Substitutions in an antibody Fv against a DUF7448 protein

The target was the DUF7448 domain-containing protein from Anaerococcus.

Target sequence: MTFWEDYKTDKDLGKKLIGKKIVEWDEDYLKLDDDTIITIEMTESDCCATAGGEFKDIKLEAVITDIRFGEPEEEVNEDWYGETEAKREIVFIHNLNPIGKANMYADNGNGNCYYSVCAFKINDIYYAPLGSCGEILEEVEE

Starting Fv, with heavy (H:) and light (L:) chains each numbered sequentially: VH: EVQLVESGGGLVQPGGSLRLSCAASGYNLEFSPMHWVRQAPGKGLEWVGYNYAYQGSINYNEKFKGRFTISSDKSKNTAYLQMNSLRAEDTAVYYCSRQTQSFRSAYWGQGTLVTVSS VL: DIQMTQSPSSLSASVGDRVTITCRASQAYTKFLAWYQQKPGKAPKLLIYSASKLATGVPSRFSGSGSGTDFTLTISSLQPEDFATYYCQEQSPSLLTFGQGTKVEIK

Backbone model:
Amino acid sequence: MTFWEDYKTDKDLGKKLIGKKIVEWDEDYLKLDDDTIITIEMTESDCCATAGGEFKDIKLEAVITDIRFGEPEEEVNEDWYGETEAKREIVFIHNLNPIGKANMYADNGNGNCYYSVCAFKINDIYYAPLGSCGEILEEVEE
Amino acid sequence: EVQLVESGGGLVQPGGSLRLSCAASGYNLEFSPMHWVRQAPGKGLEWVGYNYAYQGSINYNEKFKGRFTISSDKSKNTAYLQMNSLRAEDTAVYYCSRQTQSFRSAYWGQGTLVTVSS
Amino acid sequence: DIQMTQSPSSLSASVGDRVTITCRASQAYTKFLAWYQQKPGKAPKLLIYSASKLATGVPSRFSGSGSGTDFTLTISSLQPEDFATYYCQEQSPSLLTFGQGTKVEIK
Repeated sequence: MTFWEDYKTDKDLGKKLIGKKIVEWDEDYLKLDDDTIITIEMTESDCCATAGGEFKDIKLEAVITDIRFGEPEEEVNEDWYGETEAKREIVFIHNLNPIGKANMYADNGNGNCYYSVCAFKINDIYYAPLGSCGEILEEVEE
Repeated sequence: EVQLVESGGGLVQPGGSLRLSCAASGYNLEFSPMHWVRQAPGKGLEWVGYNYAYQGSINYNEKFKGRFTISSDKSKNTAYLQMNSLRAEDTAVYYCSRQTQSFRSAYWGQGTLVTVSS
Repeated sequence: DIQMTQSPSSLSASVGDRVTITCRASQAYTKFLAWYQQKPGKAPKLLIYSASKLATGVPSRFSGSGSGTDFTLTISSLQPEDFATYYCQEQSPSLLTFGQGTKVEIK
């Protein structure tokens, strides 16, 4: 519960990325033109639950003009005690064209009684967490 | 394509020292954890330790703490395993291995043989 | 420290057989369990991560199951290329431990 206080929102992640170019990438990290490094890391794990993410299909040297934050989706593994895994797709956009994505997951472990969280990490600050029950941290607009 | 190539293995006398290298290509090793794993002839796999330079994290199998040191050189994209006070039981093939942060993939070098013998 | 004990240490099987290998952790709070395949003279290859999830590019005849302290790797229909040694591997927050291995031999 208290670990949500240590996270920044999807919108805050957007503020760090929009206007920047991706100049280097790997499934574990992005590097931006201002030398910013972005990883997706498991920030919380109880027992045997796991969470993580990867970058895919990144096109270099295009400016990020927008980010599509996909809705979390849950998948139930019927063959494995009904294990639940939340998944989320984040798409990087240049002028309405996809230029890459991040795939995130978080599961509730063997036996369906545990939890995990992954998040983007930039300069020791965590952004846009995904929890194993499909939890995300969104801005409340008022 | 991600590739890992170990080097620096060879024959060394008991009590000696040896430094193994793991040259990474296709990614920047600073931003992904790197493990060292060894396998004595005819035996199973044994974890030596890991380094994740971006987090400043280094951990060792307690068995090797004090004798083995893991490090990396960012400018050469190379990880190192410094082995001191070598014993005959340290004879093994030494692997470096990258486990991705999604856990869905692992990359291994082909290993380098260290033989500790008089 | 967690100890990982595999059973059996070796087995003989024929192509087409269903093969089951078990791995027991000495403590119930295993953070992460993986299965690796290793052929002679080759580096290990990741098969299963997070106890039950297939690694990238691994055939669907491989599956993992288990909870608590008892974990199982199953090969539903053994193929000629599956004769190898299999290792379970556990990762606690700061430590990583392999089982002693299970050798699968052609009958």

All structures and all verdicts on binding came from computed predictions, and none from measurement.

The first step, L:Lys53 to Trp in CDR-L2, was predicted to weaken binding. The lysine had formed salt bridges with target Glu85 and Asp107, whereas the indole only rested against Glu85. Removing a positive charge from this acidic patch was the likely cost, and the starting design remained the running best.

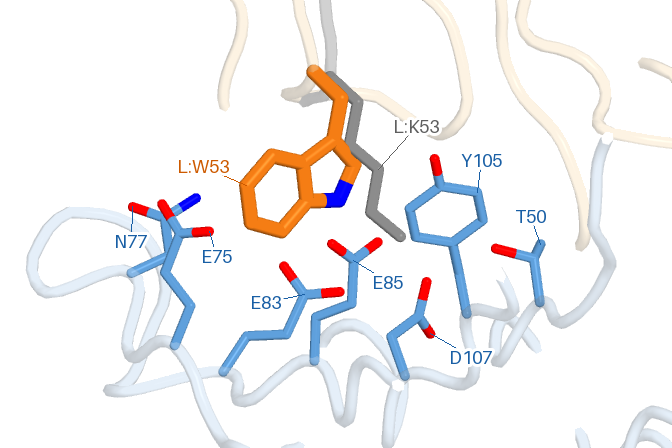
L:Lys53 to Trp near target Glu85 and Asp107, with the old side chain gray, the new one orange and target residues blue. These views use one predicted model apiece and draw its polar contacts as dashes; some don't hold up in repeat predictions, and the text doesn't count them.

Combining H:Gly26 to Arg (CDR-H1), H:Ser102 to Phe (CDR-H3) and L:Tyr49 to Phe (framework) sharply decreased predicted affinity. H:Phe102 lay against target Tyr105 without the serine's backbone hydrogen bond, and the other new residues found no lasting partner. The pose shifted, and hydrogen bonds to target Asp28 and Tyr29 disappeared. No single substitution could be blamed.

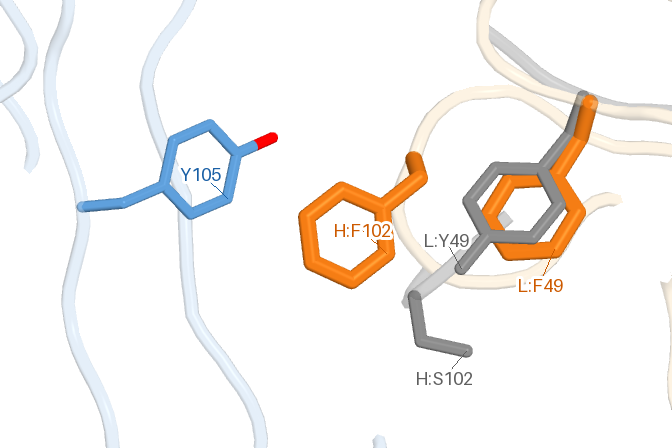
H:Ser102 to Phe and L:Tyr49 to Phe near target Tyr105, with the old binder overlaid on the new pose.

H:Asn28 to Arg in CDR-H1 was predicted to be tolerated, but was not kept. Arginine preserved the backbone hydrogen bond and packing with target Tyr29. Its new salt bridge to target Glu24 may have been offset by repulsion from target Lys31.

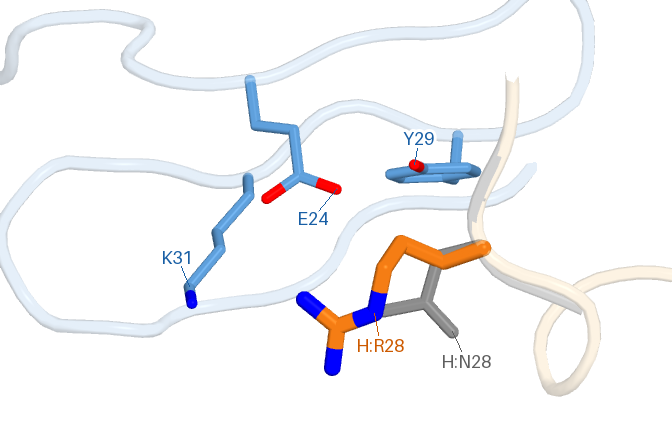
H:Asn28 to Arg with target Glu24, Tyr29 and Lys31.

Together, H:Arg98 to His, L:Tyr29 to Ile and L:Phe32 to Asn were predicted to be severely damaging. In CDR-H3, salt bridges to target Asp26 and Asp28 vanished, consistent with histidine being shorter and mostly neutral. In CDR-L1, packing against target Thr50 faded, while L:Ile29 stayed peripheral. The lost charge was a plausible cause, though this step did not isolate it.

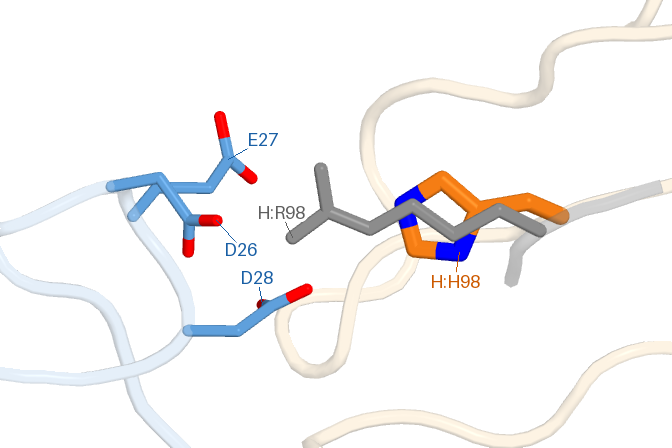
H:Arg98 to His with target Asp26, Glu27 and Asp28.

H:Tyr54 to Phe in CDR-H2 left predicted affinity about unchanged and was not adopted. The ring still lay against target Ile37, though no longer Thr39, and L:Ala51 picked up contact with target Trp80. The hydroxyl appeared dispensable.

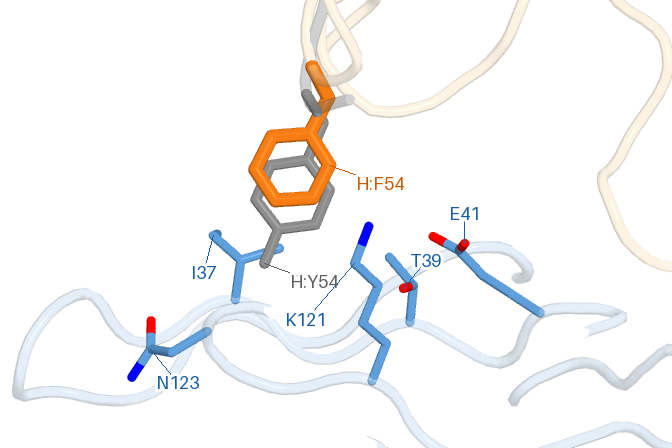
H:Tyr54 to Phe beside target Ile37 and Thr39.

With H:Arg98 to Gly alone, the design was expected to be a far weaker binder. Glycine had no side chain to pair with target Asp26 and Asp28, and the complex could no longer be modelled reliably. This suggested that the arginine anchored the interface, although added loop flexibility may also have mattered.

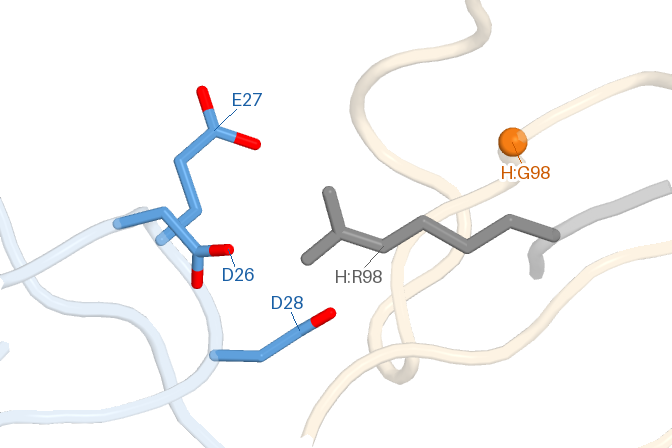
H:Arg98 to Gly with target Asp26, Glu27 and Asp28.

The next step joined H:Ser32 to His (CDR-H1), H:Tyr54 to Phe and L:Ser52 to Asn (CDR-L2), and was predicted to weaken binding greatly. The serines had hydrogen bonded to target Asp28 and Glu83, respectively, but the new pose was too uncertain to assign contacts. Since the phenylalanine had been tolerated alone, suspicion fell on enlarging one or both serines, or on the combination.

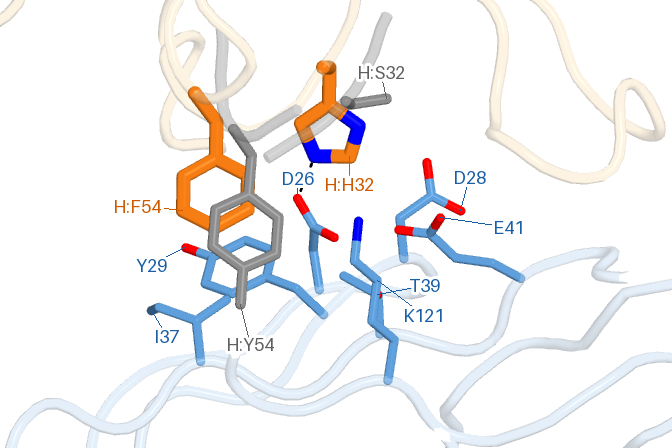
H:Ser32 to His and H:Tyr54 to Phe with target Asp28, Tyr29, Ile37 and Thr39.

H:Ser32 to Thr was predicted to be tolerated, without displacing the running best. The extra methyl group came with packing against target Asp28 in place of a hydrogen bond, and H:Arg104 switched its salt bridge from target Glu54 to Glu85. A small side chain seemed sufficient here even without that hydrogen bond.

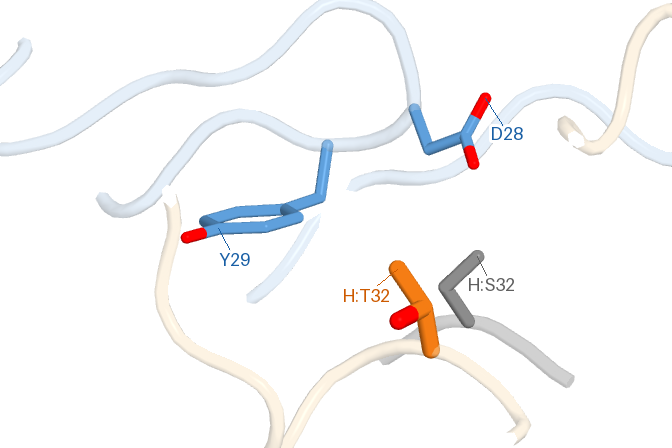
H:Ser32 to Thr beside target Asp28 and Tyr29.

After L:Tyr29 to Asp in CDR-L1, predicted affinity stayed much the same, and tyrosine was retained. The ring had only grazed target Cys47, and aspartate made no persistent contact, so there was probably little to lose.

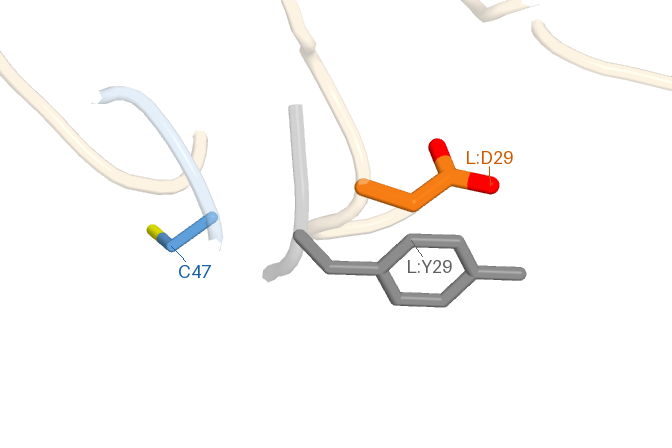
L:Tyr29 to Asp near target Cys47.

H:Tyr107 to Ile in CDR-H3 was predicted to be damaging. The nonpolar isoleucine could not replace the tyrosine's hydrogen bond to target Glu27. The binder also moved, losing hydrogen bonds to target Tyr105 and Thr50 and packing against Met42, so the cost may have spread beyond one bond.

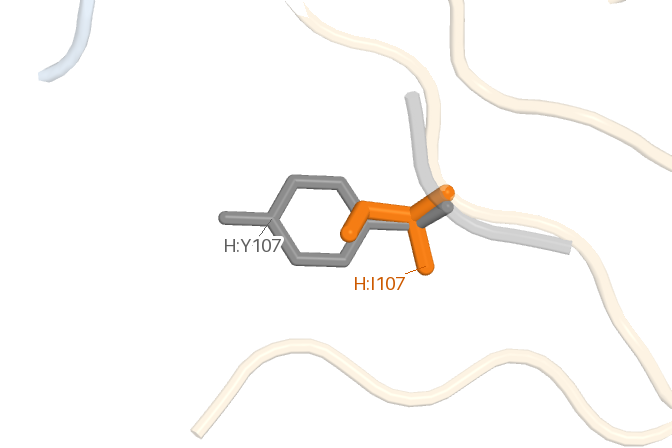
H:Tyr107 to Ile, with the old binder overlaid on the new pose and no target residue near enough to draw.

With H:Ser105 to Asn, also in CDR-H3, predicted affinity decreased steeply. Serine had merely brushed target Glu27 and asparagine had no stable partner, so direct contacts explained little. The larger side chain may have disturbed the loop, since H:Gln101 left target Asp28 and bonded to the backbone of target Ile40.

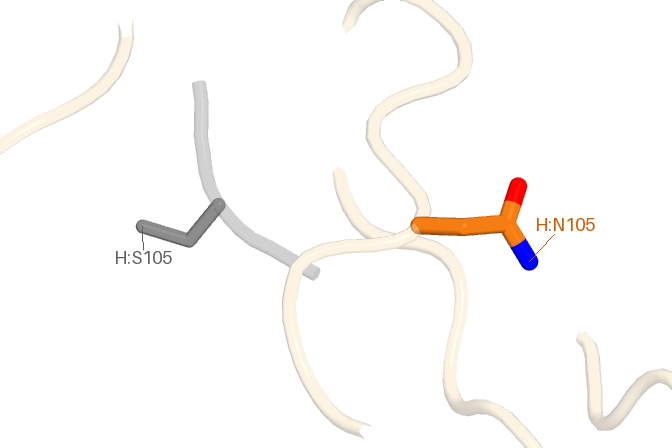
H:Ser105 to Asn, with the old binder superimposed on the new pose and no target residue within drawing range.

H:Gln101 to Lys in CDR-H3 was predicted to strengthen binding and gave a new running best. Lysine kept the glutamine's backbone hydrogen bond and packing with target Asp28, and added hydrogen bonds to the backbones of target Asp28 and Ile40 and a salt bridge to Glu41. An ammonium group on a flexible chain can engage carbonyls and a carboxylate together, which probably explained the gain. The pose also shifted, with H:Tyr54 trading target Ile37 for Lys121.

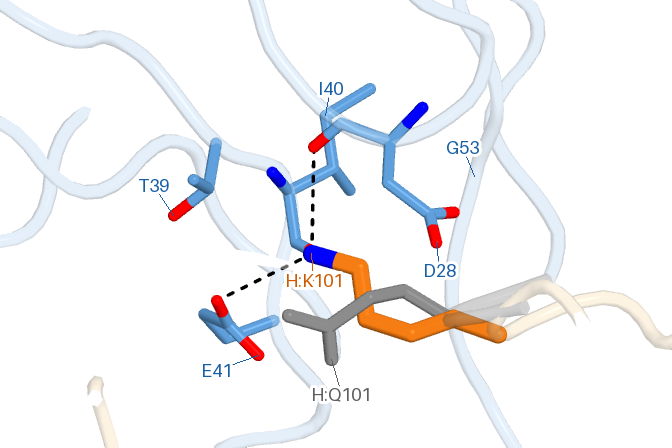
H:Gln101 to Lys with target Asp28, Ile40 and Glu41.

On this background, H:Arg104 to Lys in CDR-H3 was expected to bind about equally well and was not carried forward. Lysine gained packing and a salt bridge with target Glu54, but like arginine it sat near the positive target Lys56. The contacts did not reveal why the new bridge brought no benefit.

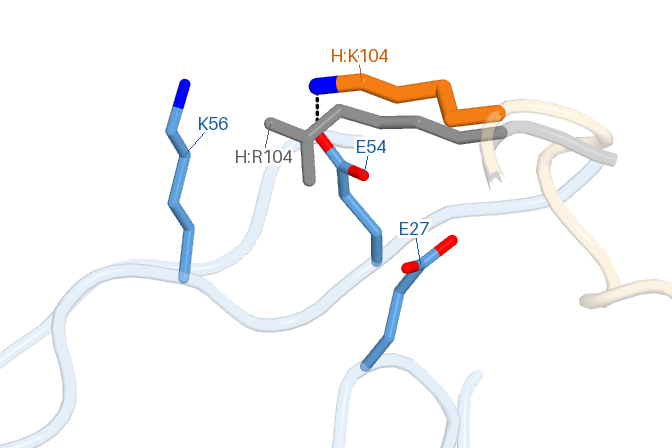
H:Arg104 to Lys with target Glu27, Glu54 and Lys56.

H:Tyr54 to His, L:Phe32 to Arg and L:Ser94 to Phe were jointly predicted to be advantageous, and all entered the running best. Histidine kept the packing against target Thr39 and Lys121, adding a hydrogen bond to the former and a backbone hydrogen bond with the latter. L:Arg32 gave up target Thr50, stayed against Tyr105 and took over the salt bridges to Glu85 and Asp107 from L:Lys31. In CDR-L3, where serine had lacked a partner, L:Phe94 only skimmed the surface around target Met42 and Cys47. Better polar pairing was a plausible reason, but no substitution could be credited alone.

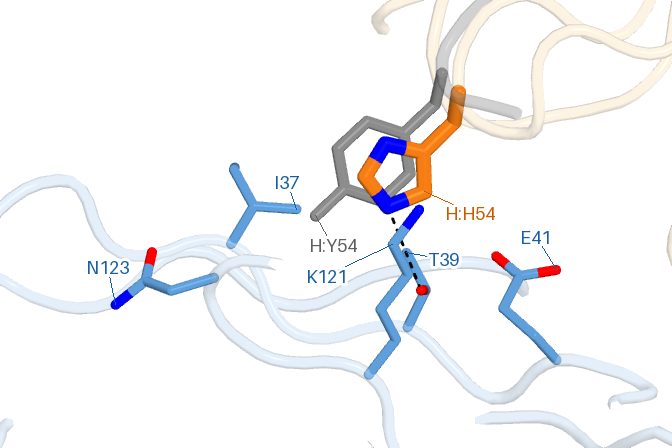
H:Tyr54 to His with target Thr39 and Lys121.

H:Tyr52 to Lys in CDR-H2 produced what was expected to be a much weaker binder. Tyrosine had both hydrogen bonded to and leaned against target Glu41, whereas lysine held no contact, and H:Lys101 lost its bond to the target Ile40 backbone. With Glu41 already paired to H:Lys101, a second positive charge may have offered little in exchange for the ring.

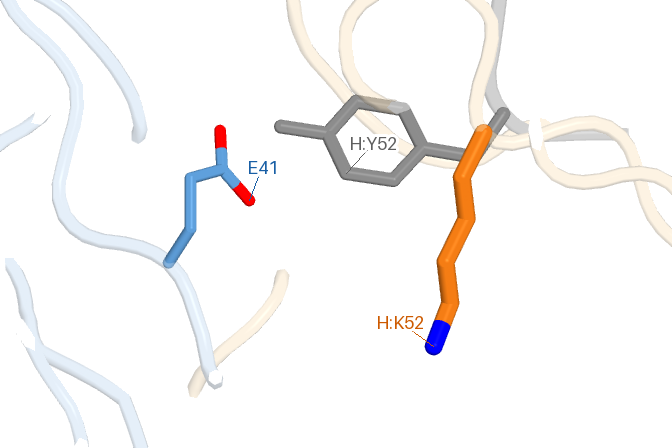
H:Tyr52 to Lys near target Glu41.

The best design overall carried H:Tyr54 to His, H:Gln101 to Lys, L:Phe32 to Arg and L:Ser94 to Phe. Its interface was modelled with confidence, and it was expected to be a far stronger binder than the start.

Final Fv: VH: EVQLVESGGGLVQPGGSLRLSCAASGYNLEFSPMHWVRQAPGKGLEWVGYNYAHQGSINYNEKFKGRFTISSDKSKNTAYLQMNSLRAEDTAVYYCSRQTKSFRSAYWGQGTLVTVSS VL: DIQMTQSPSSLSASVGDRVTITCRASQAYTKRLAWYQQKPGKAPKLLIYSASKLATGVPSRFSGSGSGTDFTLTISSLQPEDFATYYCQEQSPFLLTFGQGTKVEIK

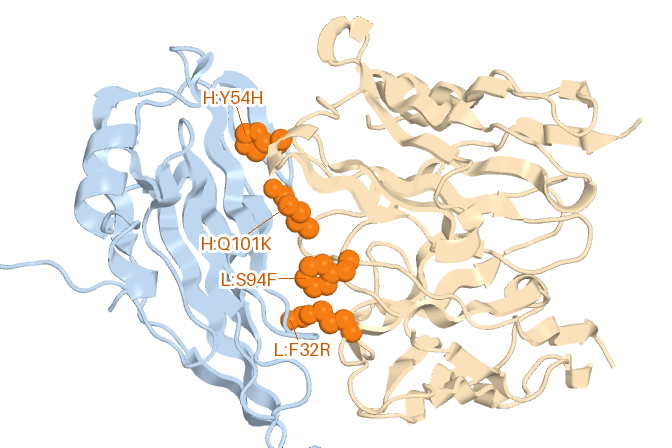
The final complex, with the target pale blue, the binder pale orange and the substituted side chains as orange spheres.

The predictions favored positive side chains placed precisely against the target's acidic groups: H:Arg98 at Asp26 and Asp28, H:Lys101 at Glu41 and the nearby backbone, and, as part of a combined step, L:Arg32 at Glu85 and Asp107. Rings complemented these charges, with H:Phe31 against target Tyr29, Ile37 and Thr39, H:Phe103 against target Thr50 and Tyr105, and the hydrogen-bonding H:Tyr52 and H:His54 at target Glu41 and Thr39. Small polar residues appeared to suit the positions of H:Ser32 and H:Ser105, and less certainly H:Ser102. The predictions argued against removing H:Arg98, enlarging H:Ser105 or, in the starting pose, putting hydrophobic residues in place of L:Lys53 or H:Tyr107. Nor did they favor positive charge everywhere, as the tyrosine beside target Glu41 was strongly preferred to lysine.